# Side-chain swaps in a minibinder against a thiol-disulfide oxidoreductase

The starting design is a 65-residue minibinder that lays its second and third helices against helices of a thiol-disulfide oxidoreductase from Rhodobacterales. All structures and binding verdicts here come from computation, not measurement.

Target: MTTRILFNEDCPICNAEICHYQKYAEANDIELYFDQLGKADLSVYGVNKDQAAKRLHVISDGKILHGLPAFRAIWTLMPRYKLLAIVTNIPVIREIATFTYDKILAPILYKSHLRRQAKKAKQT

Starting binder: SEREAFEAMVRFAEKMADKMDEDMAEELRRYIRKARRTGNTLLLLSIVLFIYRYFYFVGNAQGNQ

The two are predicted to dock like this:
């Protein structure tokens, strides 16, 4: 069973969170593979750079997941975070968490990413 | 009252946004203003949870455990 994670390394919170999971997985012998948005072959995930910046993407058991389902796929493999995967999948909580992620959290991160990219273009 | 608590949370969120990197802070301020304008408690709570998550992970990455 192979789980691969595509994350935006230019997003400070995204990078910090995923690096935390990477360290946890290594310390607990959990096999996870991590791909950086700027270096990875995005065709493996079926997305372009813009799509990859909008959501976390995970390949789990040959299926491509994005958004909150992608986070749950990671959380369920890590004992410390398994309860979070269960709770965010309970009806009602799941719908609220999905709305919060899709309409609030992910757009904040994506728009911040766009601001960051615009600054890099000016510095060239 | 609930209105006073709502406004206190708005002030807290604004203060915490000022401590974030500027790209994130600018977008977060837009969402805080929307929550204040609409009185949307769910939006404000989502913002506060985002702030907690931000400092939890970014704080740990900067040399905390």
């Amino acid at each position: 069973m192979t789980t691969r994670i595509l994350f935006n390394e230019d997003c400070p919170i995204c990078n910090a969170e995923i690096c935390h999971y990477q360290k946890y997985a290594e310390a607990n012998d959990i096999e996870l593979y991590f791909d950086q948005l700027g270096k990875a072959d995005l065709s493996v995930y079926g997305v372009n750079k813009d799509q990859a910046a909008k959501r976390l993407h995970v390949i789990s058991d040959g299926k491509i997941l994005h958004g909150l389902p992608a986070f749950r796929a990671i959380w369920t493999l890590m004992p410390r975070y398994k309860l979070l995967a269960i709770v965010t999948n309970i009806p009602v909580i799941r719908e609220i968490a999905t709305f919060t992620y899709d309409k609030i959290l992910a757009p904040i991160l994506y728009k911040s990413h766009l601001r960051r990219q615009a600054k890099k273009a000016k510095q060239t | 009252s609930e209105r006073e608590a709502f406004e206190a949370m708005v002030r807290f969120a604004e203060k915490m946004a000022d401590k974030m990197d500027e790209d994130m802070a600018e977008e977060l301020r837009r969402y805080i203003r929307k929550a204040r304008r609409t009185g949307n408690t769910l939006l404000l709570l989502s913002i506060v949870l985002f702030i907690y998550r931000y400092f939890y992970f970014v704080g740990n990455a900067q040399g905390n455990q």

Binder helix 2 brings acidic side chains to the target's positively charged Lys111, Arg115, Arg116 and Lys119. Helix 3 covers the target's hydrophobic Ile104, Leu105, Ile108 and Leu109, then reaches its Ile13 and Ala16. Each round makes swaps in the running best, initially this starting binder.

1. Binder Leu43 and Ser46 rest against target Ile104, and the serine hydrogen-bonds to target Thr100. What does Leu43Phe/Ser46Ile do? Prediction: The pair is predicted to weaken binding greatly. No reliable placement of the binder emerges, so new contacts cannot be read. Added bulk or the missing hydroxyl could be responsible.

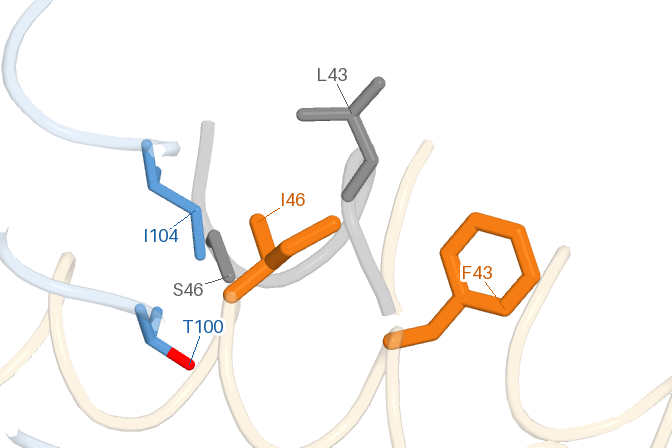
Leu43Phe/Ser46Ile near target Thr100 and Ile104, with old side chains gray, new ones orange and target residues blue. Throughout, dashed lines are the polar contacts of just the one model drawn; some don't hold up in repeat predictions, and the text doesn't count them.

2. Binder Glu27 touches target Lys111 and forms a salt bridge with target Arg115, while Ser46 meets target Thr100 and Ile104. How does Glu27Ser/Ser46Ile fare? Prediction: Much weaker binding is expected, with no dependable pose. Serine cannot keep the salt bridge, nor isoleucine the side-chain hydrogen bond, and either loss may matter.

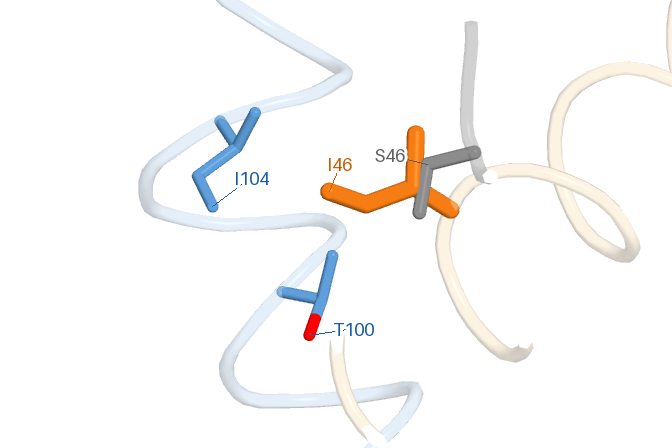
Ser46Ile beside target Thr100 and Ile104.

3. What follows from Tyr31Phe/Ser46Tyr, given that binder Tyr31 lies against target Ile104 and Ile108, and Ser46 bonds to target Thr100? Prediction: Binding is predicted to weaken sharply, and the binder's position becomes uncertain. Every variant so far enlarges Ser46, suggesting limited room there, though none changes it alone.

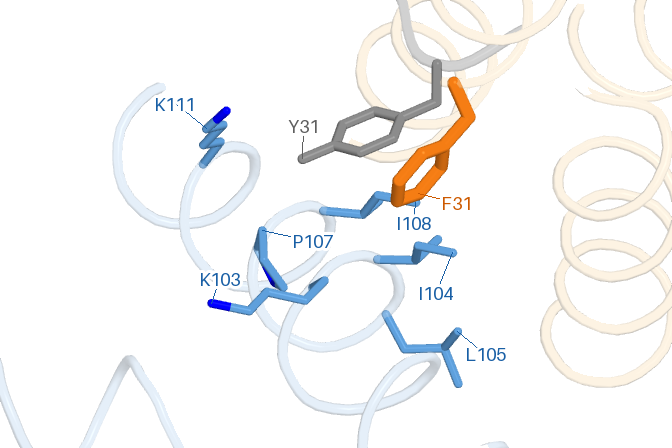
Tyr31Phe overlaid on the earlier pose, near target Ile104 and Ile108.

4. Binder Asp23 pairs with target Lys119 and touches target Ser112, Arg115 and Arg116, while binder Arg53 pairs with target Glu17. What about Asp23His/Arg53Thr? Prediction: These swaps are predicted to weaken binding severely, leaving no trustworthy pose. Removing an acid from such positive surroundings may be costly, but the two effects cannot be separated.

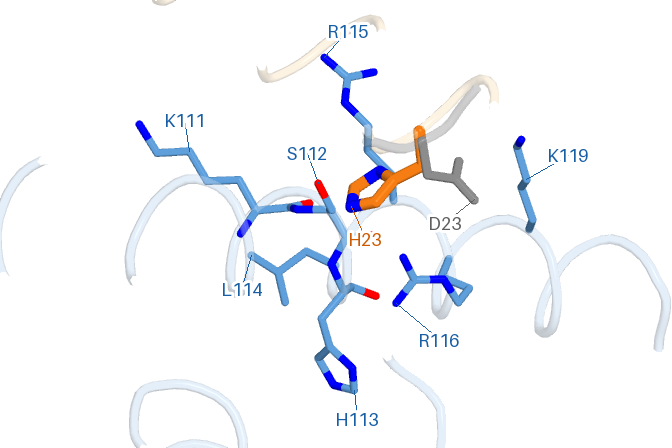
Asp23His overlaid on the earlier pose, near target Arg115, Arg116 and Lys119.

5. Asp21, in a binder loop, forms a salt bridge with target Arg116, and neighboring Glu22 has no steady partner. What does Asp21Asn/Glu22Lys bring? Prediction: Modelled binding is far weaker, and the arrangement is unresolved. Losing two acids and adding a lysine probably suits this positive patch poorly.

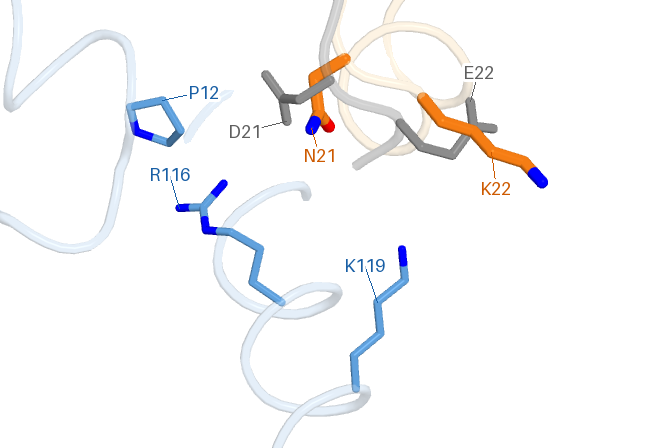
Asp21Asn/Glu22Lys with target Pro12, Arg116 and Lys119.

6. How does Glu27Asn/Leu43Asp play out, when it replaces the binder's salt bridge to target Arg115 and a contact with target Ile104? Prediction: Computed binding weakens greatly, without a clear pose. The lost charge pair is one possible cause, and the cost of burying aspartate against a hydrophobic side chain is another.

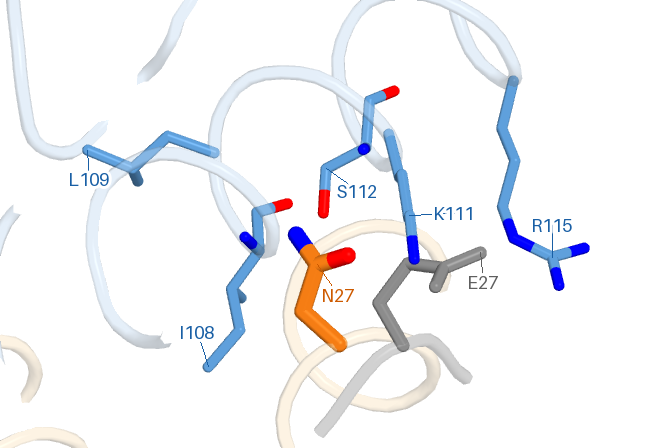
Glu27Asn overlaid on the earlier pose, near target Lys111 and Arg115.

7. Binder Glu22 makes no lasting contact, whereas Val58 leans on target Ile13. What is the effect of Glu22Gly/Val58Ala? Prediction: It is predicted to weaken binding markedly, and the binder cannot be placed reliably. Glycine may loosen the start of helix 2, while alanine offers less hydrophobic surface.

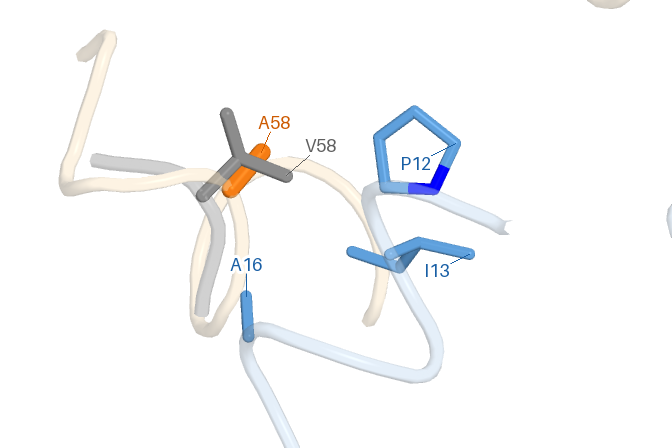
Val58Ala beside target Pro12, Ile13 and Ala16.

8. Binder Glu27 attracts target Arg115, while binder Arg30 sits near the like charges of target Lys111 and Arg115. What happens with Glu27Gln/Arg30Asp? Prediction: Binding is expected to be much weaker, with no settled pose. Any repulsion relieved at position 30 apparently fails to make up for the other effects, such as neutralizing Glu27.

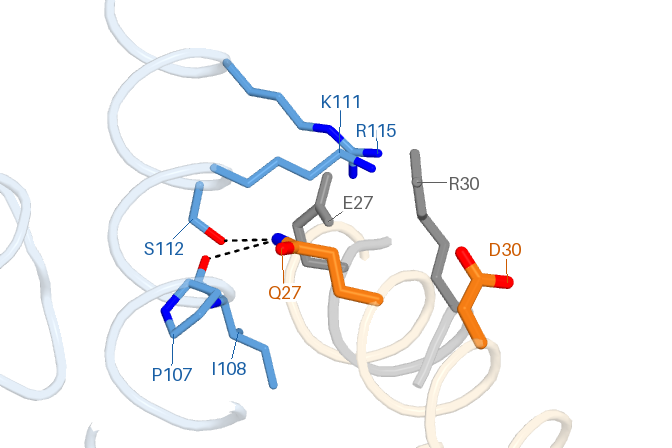
Glu27Gln/Arg30Asp near target Lys111 and Arg115.

9. Binder Phe57 spans target Ala16, Glu17, His20 and Tyr21, and Glu27 pairs with target Arg115. Where does Glu27Gln/Phe57His lead? Prediction: The pair is predicted to weaken binding steeply. The new contacts are uncertain, but a smaller, more polar ring may compound the loss of the salt bridge.

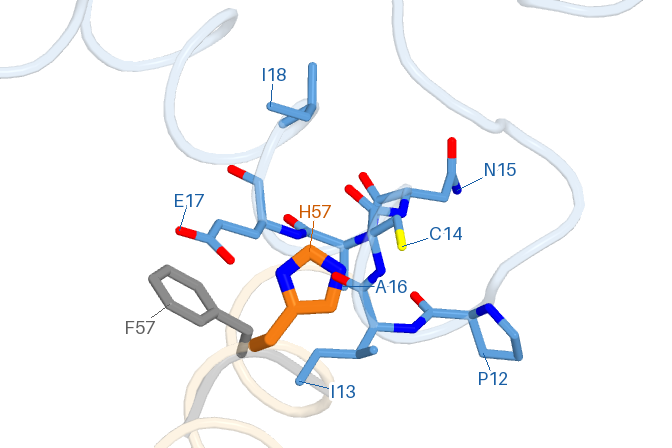
Phe57His overlaid on the earlier pose, near target Ile13, Ala16 and Glu17.

10. Binder Arg30 lies near target Lys111 and Arg115, and Tyr31 covers target Ile104 and Ile108. How does Arg30Lys/Tyr31Glu fare? Prediction: It is predicted to strengthen binding and becomes the running best. Of those two target charges, Lys30 stays close only to Arg115, and Glu31 still touches target Ile108. Binder Glu27 gains contact with target Ser112 as Asp23 loses its backbone hydrogen bond there, and binder Phe50 leaves target Ile108. A more negative helix 2 plausibly suits the positive patch, though neither swap is isolated.

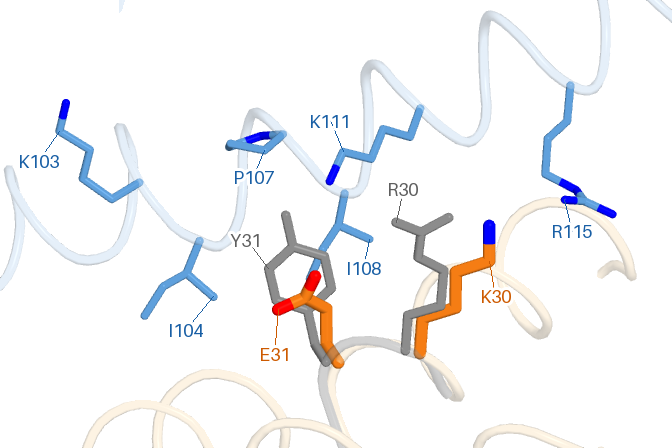
Arg30Lys/Tyr31Glu with target Ile104, Ile108, Lys111 and Arg115.

11. With binder Asp21 paired to target Arg116 and Glu31 against target Ile108, what does Asp21Glu/Glu31Lys do? Prediction: Modelled binding weakens sharply. Both contacts survive, Glu21 reaches target Pro12, and Lys31 hydrogen-bonds to the backbone of target Lys103. These gains do not explain the result, but extra positive charge near target Lys111 might.

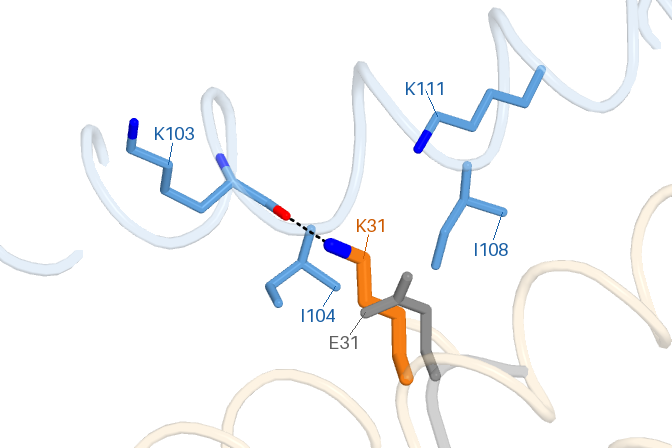
Glu31Lys among target Lys103, Ile104, Ile108 and Lys111.

12. Binder Leu43 touches target Ile104, and Arg53 forms a salt bridge with target Glu17. What comes of Leu43Ile/Arg53Leu? Prediction: Stronger binding is predicted, and both swaps are carried forward. Ile43 only grazes target Ile104, and Leu53 just brushes target Ile13. Binder Phe50 regains target Ile108, while Phe57 loses target Tyr21. The salt bridge appears dispensable, and helix 3 may seat better, though the contacts give no clear explanation.

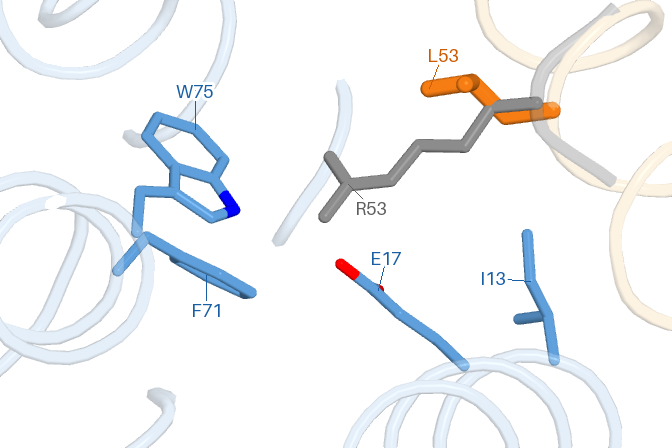
Arg53Leu with target Ile13, Glu17, Phe71 and Trp75.

13. Binder Asp23 meets target Arg115, Arg116 and Lys119, and Phe57 covers target Ala16, Glu17 and His20. What about Asp23Glu/Phe57Val? Prediction: Binding is predicted to weaken greatly. Glu23 keeps the salt bridge to target Lys119, while Val57 gains target Ile13 but loses His20. The missing aromatic ring is a plausible cause, although the longer acid may also fit less well.

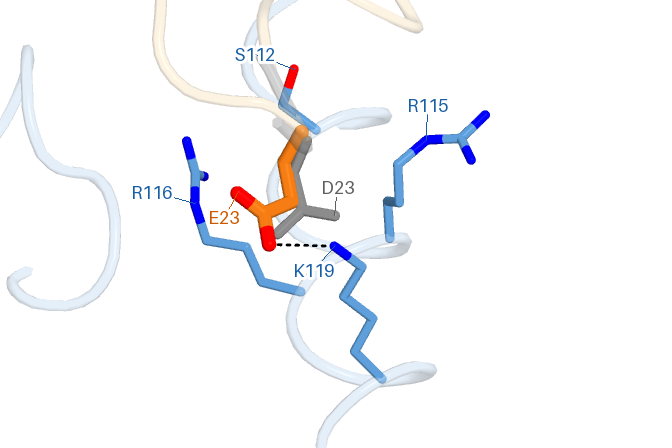
Asp23Glu beside target Arg115, Arg116 and Lys119.

14. What results from Glu26Trp/Glu31Asp, where the binder's glutamates rest on target Arg115 and Ile108, respectively? Prediction: Far weaker binding is computed, with no credible pose. Tryptophan trades a potentially useful charge for bulk, and aspartate may be too short to reach target Ile108.

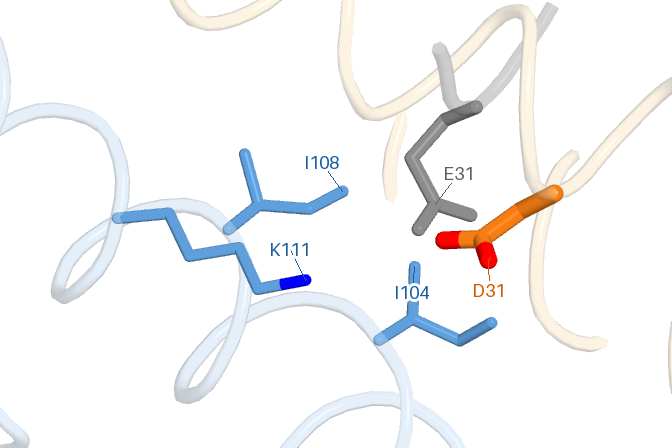
Glu31Asp near target Ile104, Ile108 and Lys111.

15. Binder Lys34 has no regular partner on the target, and Ala61 now only skims target Ala16. What does Lys34Arg/Ala61Phe change? Prediction: The swaps are predicted to strengthen binding, and both join the running best. Arg34 also lacks a steady contact, but Phe61 lies against target Ala16 and Cys19. Wider hydrophobic coverage is the likely reason, though a contribution from Arg34 cannot be excluded.

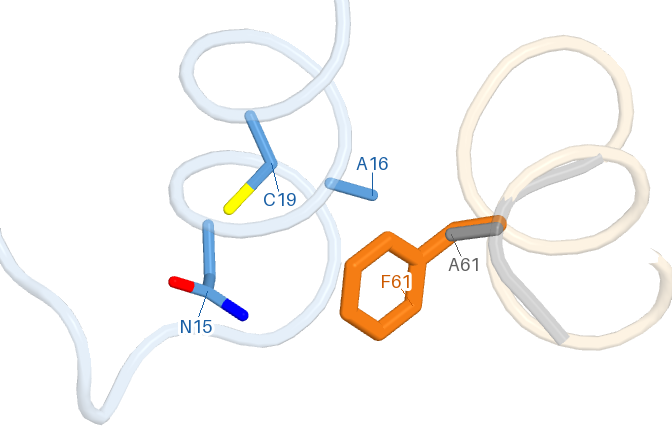
Ala61Phe beside target Asn15, Ala16 and Cys19.

16. Binder Met24 sits against target Leu109 and Ser112, while Leu44 makes no steady target contact. How does Met24Phe/Leu44Ile turn out? Prediction: Expected binding is much weaker. Phe24 adds target Ile13 and Ile108 to the old contacts, but binder Val58 loses its hold on that same Ile13. The rigid ring may disturb packing that flexible methionine allows.

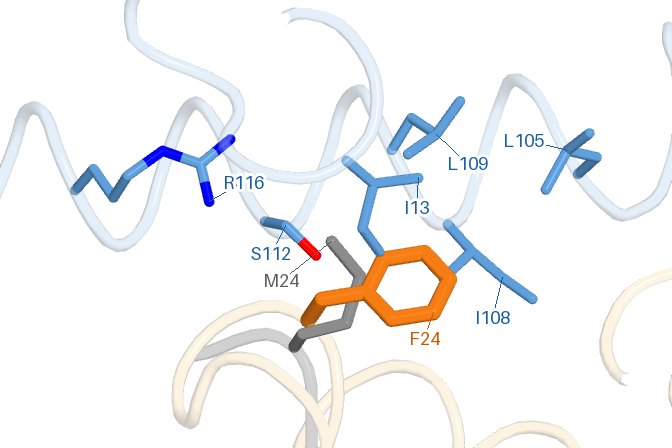
Met24Phe among target Ile13, Ile108, Leu109 and Ser112.

17. Met24Phe/Leu49Ile replaces the same methionine on target Leu109 and Ser112, along with another binder leucine that lacks a steady contact. What follows? Prediction: This too is predicted to weaken binding greatly. The binder shifts, with Phe24 touching target Ile13, Leu105, Ile108 and Leu109. Salt bridges form elsewhere, but binder Phe50 loses target Ile108 and Leu109, and Leu42 loses target Phe99. Its presence in both rounds makes Phe24 the likelier culprit, perhaps by crowding out its neighbors.

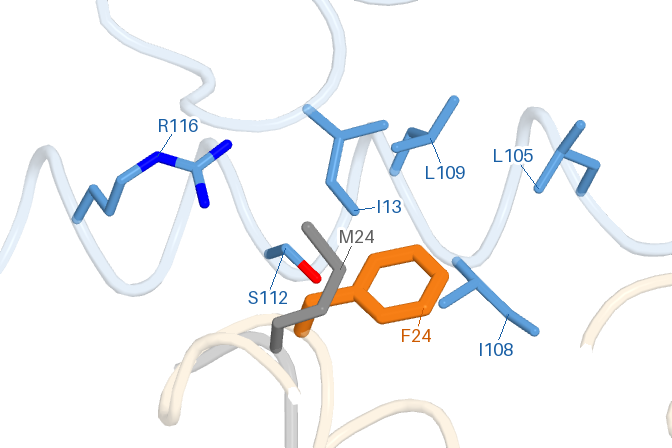
Met24Phe with target Ile13, Leu105, Ile108 and Leu109.

18. Binder Glu27 contacts target Lys111, Ser112 and Arg115, and Phe57 contacts target Ala16, Glu17 and His20. What does Glu27Arg/Phe57Leu do? Prediction: Computed binding weakens severely, and no convincing pose remains. Arginine probably repels the positive patch, while leucine may cover less surface than the ring.

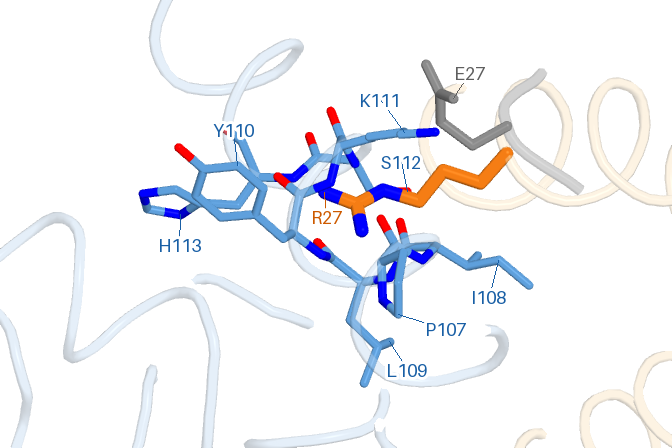
Glu27Arg overlaid on the earlier pose, near target Ile108, Lys111 and Ser112.

19. With binder Glu27 paired to target Arg115 and Tyr54 resting on target Ile13, how does Glu27Lys/Tyr54Trp fare? Prediction: Binding is predicted to weaken sharply, leaving the binder's placement in doubt. Charge reversal is again a likely cause, and tryptophan may be too large for its site.

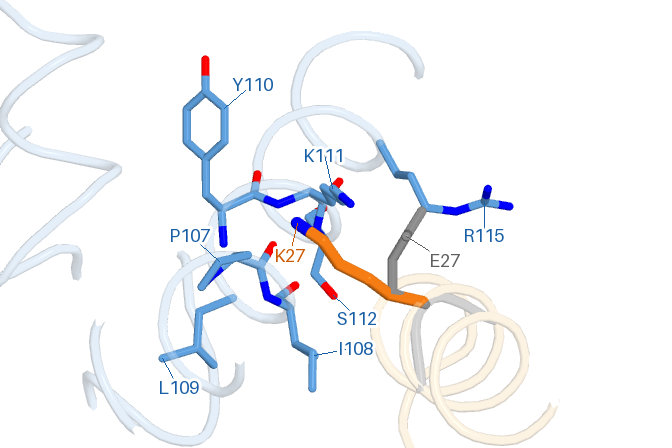
Glu27Lys overlaid on the earlier pose, near target Lys111, Ser112 and Arg115.

The best design overall comes from round 15 and carries Arg30Lys/Tyr31Glu/Lys34Arg/Leu43Ile/Arg53Leu/Ala61Phe. It is predicted to bind far more strongly than the starting design, with a confidently modelled interface.

Final binder: SEREAFEAMVRFAEKMADKMDEDMAEELRKEIRRARRTGNTLILLSIVLFIYLYFYFVGNFQGNQ

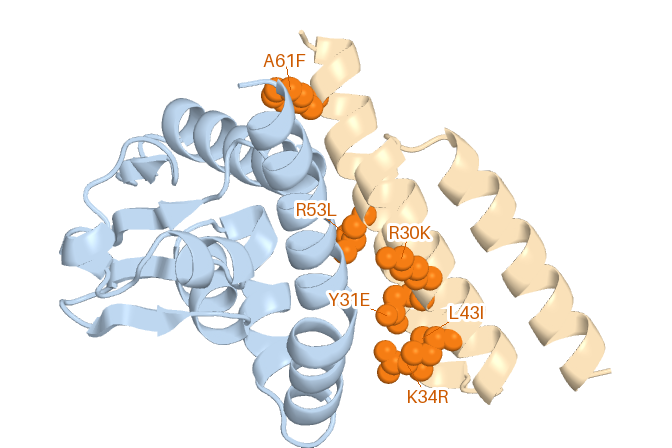
The final complex, with the target pale blue, the binder pale orange and side chains that differ from the start as orange spheres.

Against this target, the predictions favor an acidic helix 2. Binder Glu22 and Asp23 pair with target Lys119, Glu26 and Glu27 meet target Arg115, and Glu31 rests on target Ile108. Glu27 looks especially important, since every variant replacing it has much weaker predicted binding, although each also carries a second swap. At binder position 24, flexible methionine is favored against target Leu109 and Ser112.

On helix 3, the predictions favor a largely hydrophobic face. Binder Leu42 meets target Phe99, and Phe50 covers target Leu105, Ile108 and Leu109, while small Ser46 fits beside target Ile104. Binder Tyr54 and Val58 share target Ile13, and the rings of Phe57 and Phe61 together cover target Ala16, Glu17, Cys19 and His20. A salt bridge from binder position 53 appears unnecessary.

As far as paired swaps can show, the predictions argue against positive charge at binder positions 27 and 31, removing acids from positions 21 to 23, bulkier side chains at 24 and 46, and smaller ones at 57.